Biochemist: The binder covers a mostly helical surface of a DUF5082 domain-containing protein from Bacillaceae, where leucines and isoleucines lie among polar and charged side chains.

Target: MDYYALLSGLIGTIIGGLITWLNTRYSLNKQFKLQAQREELKELKDERIALNSVKKEINHNLIQLGATKKIMDVEKMEYINYKASNQNNNLKMDKWNKHSDIIESMDDFPLTTLQALYVNLSFEISNQMTDKKRTIKGIDQCLKASKDIEEYLKVYHPRQ

Starting minibinder: VSLREEFREFLEKVLEDYKEEFKKYDIEFTEEDMEDFFRIYGNIFISLMYQRLKSSSGGDSEEPERKRQKMERWRDELMEEFLRLFRRR

Co-folded model of the target and the binder:
């Protein structure tokens, strides 16, 4: 048995083991960074889904509030009782109720108008009545809240 | 001017107001918004016309219900027409 061949094999094994260990540490660190990036992208995707879903609901509620205002204008009413008038109250809160935890957790989203809107819609749905002043305020809140979502989503796109 | 044309003109005028308001606020007006518009505003027009027809007929005629069903068909036909035009943009 050649001493130089045996010694060269031992040194190669030690060096190979060190290289393998260093490559393993590098690969694991890279995997952790990639996983963190995937989790951030999933969170951003979930926020986008929540905002788009609530925006669609806001647009629906805007159309309904506009229709309610039109009825009060044509019939010269200062208030409307949906149950007594046999009118439809098609206001919805399902998407807000589903997604509000995600949206309210966002650090840089302007929540004030959106939260105030759904508080007002909750009262209208519960009471089954409204007046012209509340309806006009709700229309303005829907327009501003929908604009706030659109503007946020525009800024959000450049991070991709 | 026929009732169908009055219905169409009502929906067109209000729809243009909504499109202008959405554009003013830089809000996208979608196909789902179009469907909501036709159902909500279409049903308002139909309900008002039905109550008017029912009151003048004394409530024992089938004419108000026949007209209501006709207007519901017009609402759906107009909605499909406007969606087709919207999709070509």
């Amino acid at each position: 048995m050649d001493y130089y061949a045996l010694l060269s094999g031992l040194i190669g094994t030690i060096i190979g083991g060190l290289i393998t260990w260093l490559n393993t540490r590098y690969s694991l660190n890279k995997q952790f960074k990639l996983q963190a990036q995937r989790e951030e992208l999933k969170e951003l995707k979930d926020e986008r889904i929540a905002l788009n879903s609530v925006k669609k609901e806001i647009n629906h509620n805007l159309i309904q509030l506009g229709a309610t205002k039109k009825i009060m204008d044509v019939e010269k009413m200062e208030y409307i009782n949906y149950k007594a008038s046999n009118q439809n109250n098609n206001l919805k809160m399902d998407k807000w109720n589903k997604h509000s935890d995600i949206i309210e957790s966002m650090d840089d989203f302007p929540l004030t108008t959106l939260q105030a809107l759904y508080v007002n819609l909750s009262f209208e749905i519960s009471n089954q009545m409204t007046d012209k002043k509340r309806t006009i305020k709700g229309i303005d809140q829907c327009l501003k809240a929908s604009k706030d979502i659109e503007e946020y989503l525009k800024v959000y796109h450049p991070r991709q | 001017v026929s009732l169908r044309e009055e219905f169409r003109e009502f929906l067109e005028k209000v729809l243009e107001d909504y499109k202008e308001e959405f554009k003013k606020y830089d809000i996208e007006f979608t196909e789902e918004d179009m469907e909501d518009f036709f159902r909500i505003y279409g049903n308002i027009f139909i309900s008002l016309m039905y109550q008017r027809l029912k009151s003048s007929s004394g409530g024992d005629s089938e004419e108000p219900e026949r007209k209501r069903q006709k207007m519901e068909r017009w609402r759906d036909e107009l909605m499909e027409e406007f969606l087709r035009l919207f999709r070509r943009r």

Structural biologist: The binder meets that surface with two helices and the loop between them. Structures and outcomes alike are computed, with no assay behind them. Each design is compared with the incumbent, the best so far, and all mutations are in the binder.

Biochemist: How does the I27Q, L48K design bind compared with the start?

Structural biologist: Far more weakly, by prediction. Loop residue Ile27 packs against target Leu143 and Ser146, while Leu48 in helix 2 only grazes target Glu75. The mutant has no reliable pose. Losing nonpolar loop packing is a plausible cause, but the mutations aren't separated.

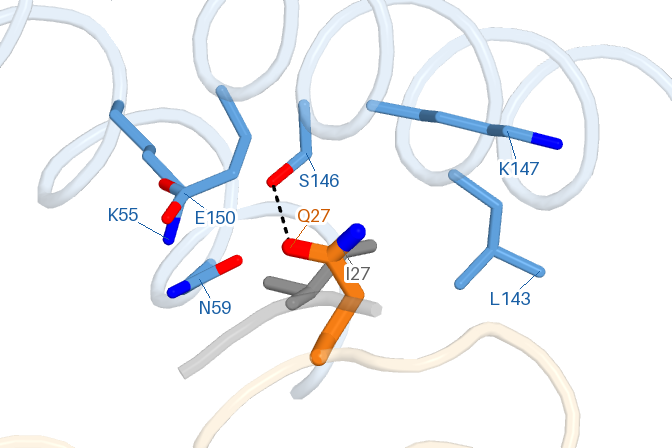
I27Q near target Leu143 and Ser146, with the old side chain gray, the new one orange and target residues blue. In every panel, a dashed line is a polar contact in that particular model; only those that persist from model to model count as bonds in the text.

Biochemist: Evaluate D36T: better, worse or equivalent?

Structural biologist: Equivalent, as modelled. Asp36 in helix 2 hydrogen-bonds to target His60. Threonine gives up that bond but packs on His60 and Ile63, and binder Glu32 gains a salt bridge to target Lys56. These gains may offset the loss.

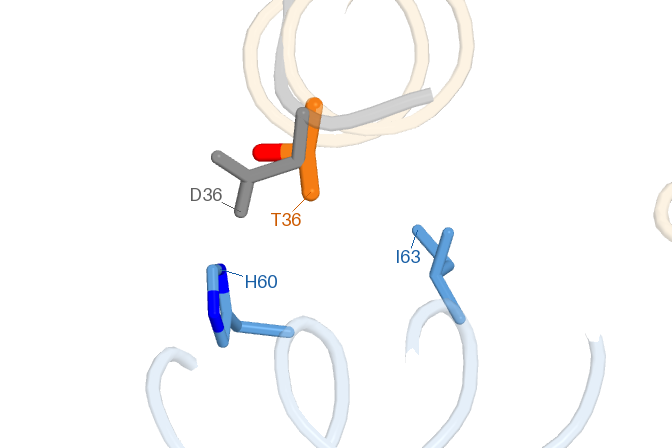
D36T beside target His60 and Ile63.

Biochemist: Is the Y25H, E32D, I40M design a stronger binder?

Structural biologist: No, it is predicted weaker. His25 in helix 1 still meets target Leu143, the shorter Asp32 loses a faint touch on target Lys56, and Met40 in helix 2 adds target His60 to its Ile63 and Gln64 contacts. Binder Tyr18, Glu28 and Asp33 lose hydrogen bonds, which may outweigh the added packing.

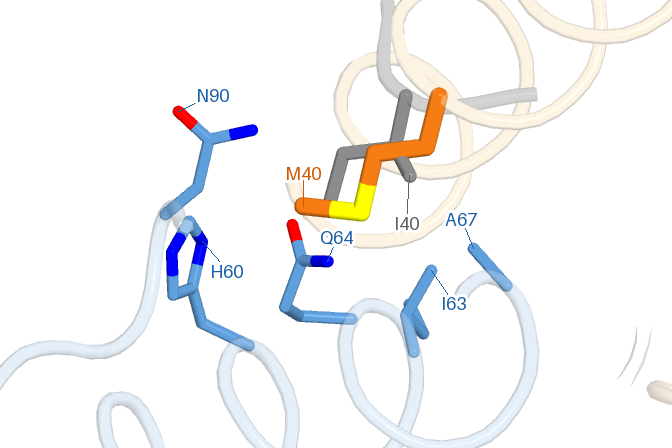
I40M among target His60, Ile63 and Gln64.

Biochemist: Is F22Y with I44M predicted to be better?

Structural biologist: Yes, far better, and it becomes the incumbent. In helix 1, Tyr22 keeps target Leu62 but loses Asn59. In helix 2, Met44 keeps target Ala67 and Ile71 and also reaches Lys70, as a longer, flexible side chain can. Binder Tyr18 and Ser47 gain hydrogen bonds to the target backbone, while Asp33 leaves Asn59. Either mutation could be responsible.

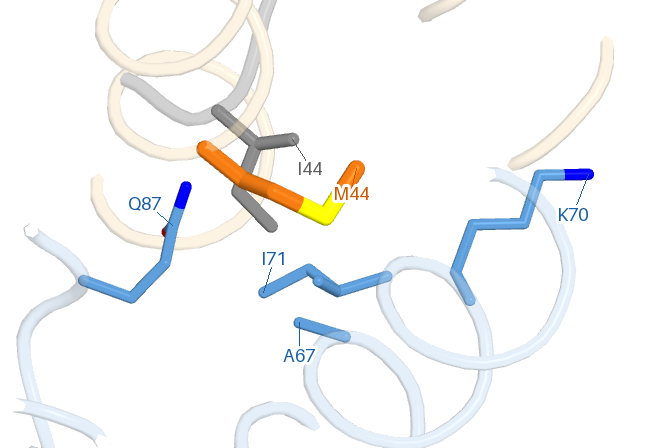
I44M with target Ala67, Lys70 and Ile71.

Biochemist: How does Q51A compare with that incumbent?

Structural biologist: It is expected to bind far more weakly. Gln51 in helix 2 rests against Asn86 in a target loop, and with alanine the complex cannot be placed confidently. Alanine may be too short there, although one contact hardly explains so large a drop.

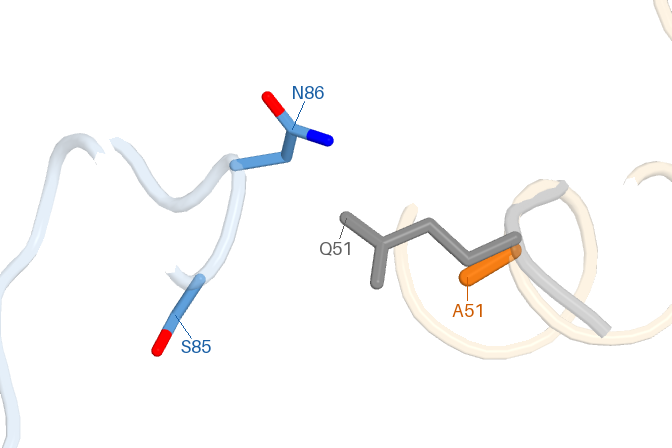
Q51A, laid onto the earlier design's pose, near target Ser85 and Asn86.

Biochemist: What is the verdict on E21L?

Structural biologist: A better binder by prediction, so it is carried forward. Glu21 in helix 1 scarcely reaches target Leu143, whereas leucine packs against it. This lone mutation probably helps by giving a hydrophobic residue a well-fitting, uncharged partner.

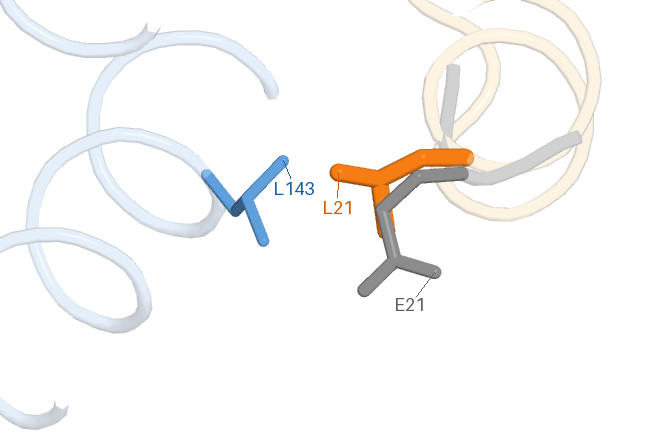
E21L next to target Leu143.

Biochemist: Does I40L with Q51H bind more strongly?

Structural biologist: No, the prediction is weaker binding. Leu40 adds target His60 and Asn90 to Ile63 and Gln64. However, His51 loses the hydrogen bond that glutamine makes in this incumbent to the target's Ser85 backbone, and binder Ser47 loses its bond to Asn86. A looser hold on that loop may be the cost.

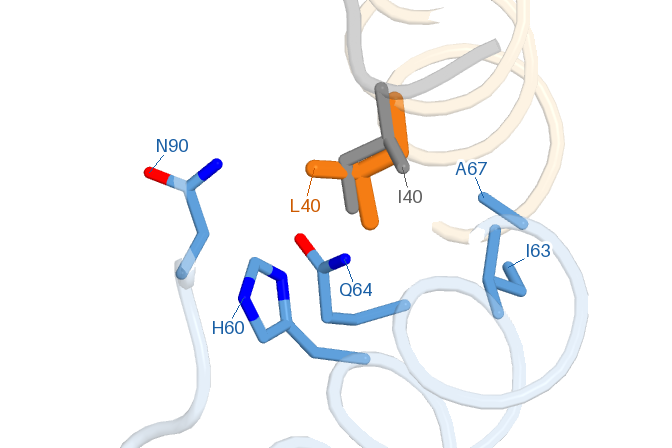
I40L among target His60, Ile63, Gln64 and Asn90.

Biochemist: Is the F7I, Y22F, E32F design predicted to do better?

Structural biologist: Yes, better, and it is the new incumbent. Position 7 has no steady target contact either way. Restoring Phe22 recovers target Asn59 alongside Leu62, and binder Asp33 packs on Asn59 again. Phe32 replaces glutamate against target Lys56, perhaps using the lysine's hydrocarbon stem. No single mutation can take the credit.

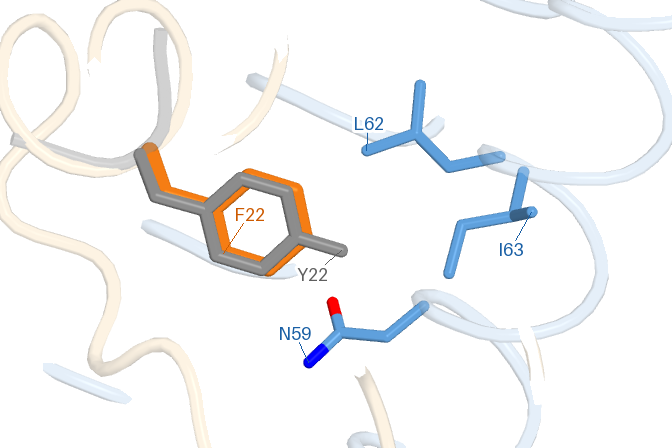
Y22F beside target Asn59 and Leu62.

Biochemist: How does D36P with F37Y bind by comparison?

Structural biologist: More weakly, in the model. Pro36 trades the hydrogen bond and packing with target His60 for contact with Ile63, which position 37 only brushes with either ring. Threonine loses that bond without penalty, so I would sooner suspect proline straining helix 2, though Tyr37 may contribute.

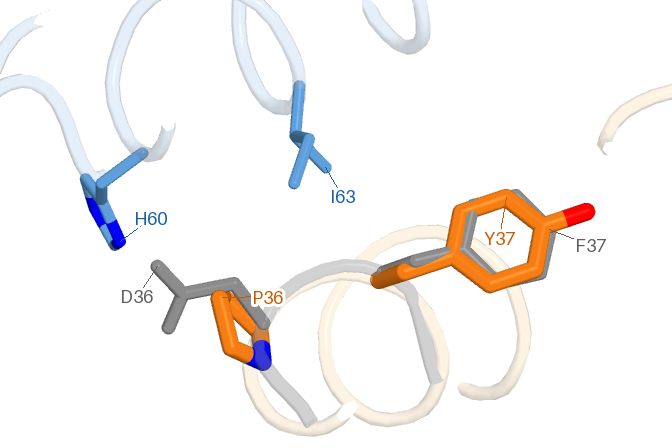
D36P and F37Y near target His60 and Ile63.

Biochemist: Better, worse or equivalent for L21K with E28D?

Structural biologist: Predicted worse. Lys21 still lies against target Leu143 but brings a charge to that nonpolar partner. In the loop, Asp28 keeps the backbone hydrogen bond to target Glu150 and no longer holds its acid close to it. Despite that relief and a new salt bridge from binder Glu31 to target Lys55, packing on Asn59 and Lys56 is lost.

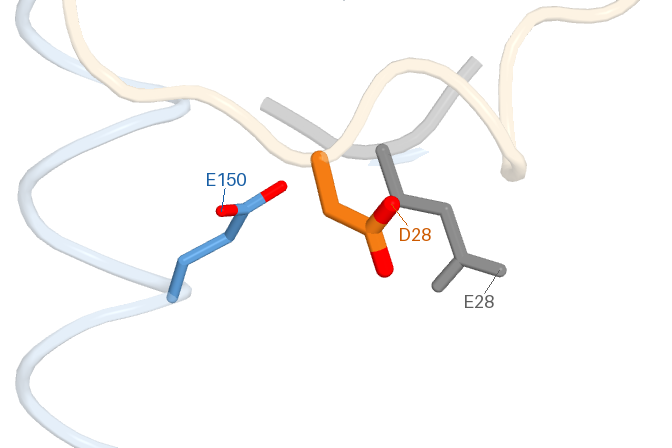
E28D beside target Glu150.

Biochemist: Is V14W a stronger binder?

Structural biologist: No, it is computed to be far weaker. Val14 in helix 1 has no steady target contact. Tryptophan reaches target Lys70, and binder Tyr18 gains a hydrogen bond to the Gly66 backbone, while Asp33 slips off Asn59. Those contacts don't explain the drop; the bulky ring may disturb the binder's own packing.

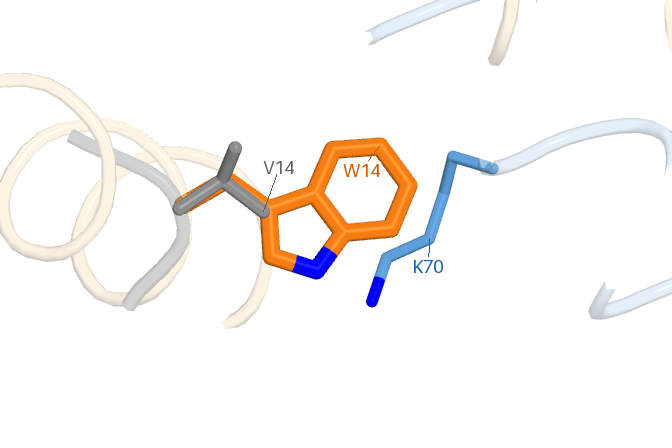
V14W next to target Lys70.

Biochemist: Is Y18H, L21F, I27F predicted to be the better binder?

Structural biologist: No, predicted far worse. His18 in helix 1 loses tyrosine's packing on target Ile63, while Phe21 stays on Leu143. Phe27 also keeps Leu143 but swaps Ser146 and Lys147 for Asn59 and Leu62, and binder Glu28 loses its backbone bond to Glu150. The larger ring may displace the loop, though any of these mutations could matter.

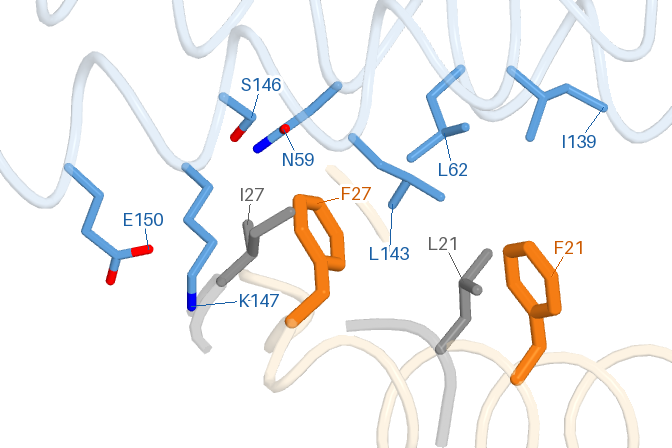
I27F and L21F near target Asn59, Leu62 and Leu143.

Biochemist: How does F32W compare with the incumbent?

Structural biologist: It is expected to bind about as well, so phenylalanine stays. Both rings pack on target Lys56 from helix 2, and binder Gln51 gains packing on Asn86. The larger ring apparently fits but offers no advantage.

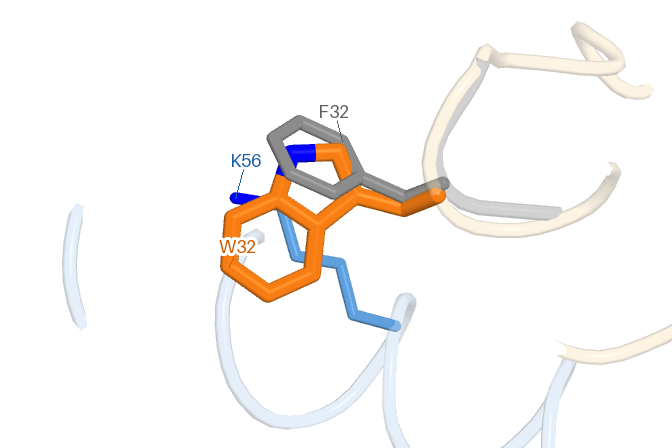
F32W against target Lys56.

Biochemist: How would you rate D26E with I27D?

Structural biologist: A far worse binder, as predicted, with no dependable pose. In the incumbent's loop, Asp26 just skims target Glu150 and Lys154, while Ile27 packs on Leu143, Ser146 and Lys147. Aspartate at 27 would put a charge into that packing, near acidic Glu150. That seems likelier to hurt than the conservative D26E.

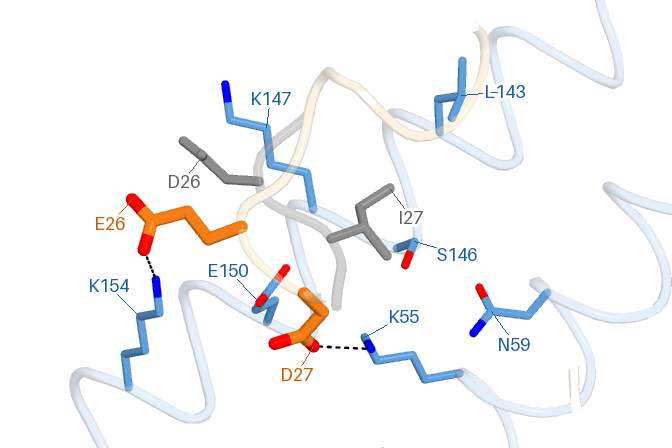
I27D and D26E near target Leu143, Ser146, Lys147, Glu150 and Lys154.

Biochemist: Is the Y41F, S47G, Q51Y design stronger?

Structural biologist: No, it is modelled as equivalent, and the incumbent stays. In helix 2, Phe41 keeps tyrosine's packing on target Ile63, Gly66, Ala67 and Lys70 but loses the hydrogen bonds to the Gly66 and Ala67 backbone. Gly47 gains a backbone bond to target Asn86, which Tyr51, like Gln51, only grazes. The ring at 41 may matter more than its hydroxyl, unless the other mutations compensate.

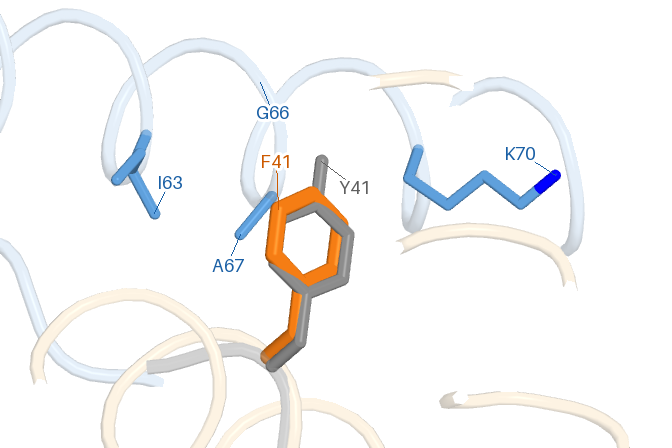
Y41F with target Ile63, Gly66, Ala67 and Lys70.

Biochemist: Do the predictions prefer L21I, E28N, D36Y?

Structural biologist: No, it is predicted far worse. Ile21 still packs on target Leu143, and Asn28 keeps the backbone bond to Glu150 without the like charge. Tyr36 packs on target His60 and Ile63 but loses the hydrogen bond, and binder Tyr41 leaves Gly66. Threonine makes the same contacts at 36 harmlessly, so bulk is a suspect, but the contacts don't settle it.

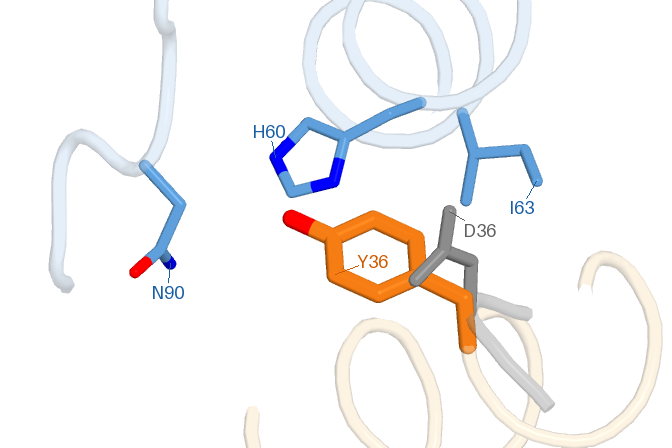
D36Y beside target His60 and Ile63.

Biochemist: Which design is best overall?

Structural biologist: The one carrying F7I, E21L, E32F and I44M, with position 22 back to phenylalanine. It is predicted to bind far better than the start, with a confidently modelled interface.

Final design: VSLREEIREFLEKVLEDYKELFKKYDIEFTEFDMEDFFRIYGNMFISLMYQRLKSSSGGDSEEPERKRQKMERWRDELMEEFLRLFRRR

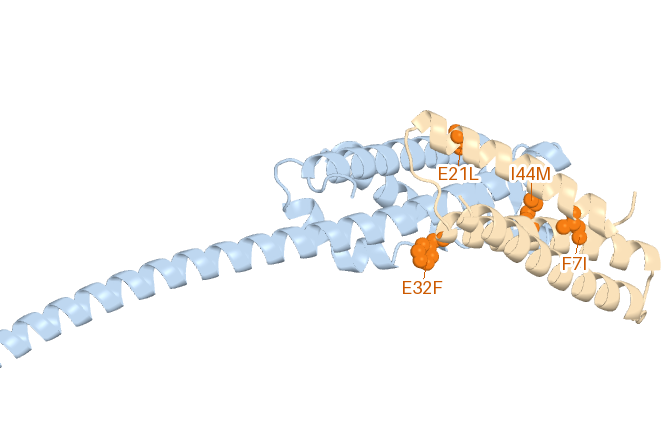
The whole final complex, with the target pale blue, the binder pale orange and side chains that differ from the start as orange spheres.

Biochemist: So what does this target want from a binder?

Structural biologist: The predictions favor nonpolar packing on two patches. Binder Leu21, Tyr25 and Ile27 cover target Leu143, with the clearest evidence for leucine at 21. Binder Tyr18, Phe22, Ile40, Tyr41 and Met44 line the target helix from Asn59 to Ile71, pointing to aromatic rings at 18, 22 and 41 and aliphatic chains at 40 and 44.

Around these patches, the predictions accept phenylalanine or tryptophan at 32 against target Lys56, and a small polar residue, aspartate or threonine, at 36 against His60. The best design also keeps hydrogen bonds from binder Asp33 to target Asn59 and from the Glu28 backbone to Glu150.

They disfavor tryptophan at 14 and alanine at 51. Less certainly, since these come with other mutations, they argue against polar or aromatic replacements for Ile27, a charge at 21, and proline or tyrosine at 36. Extra contacts alone do not reliably improve predicted binding.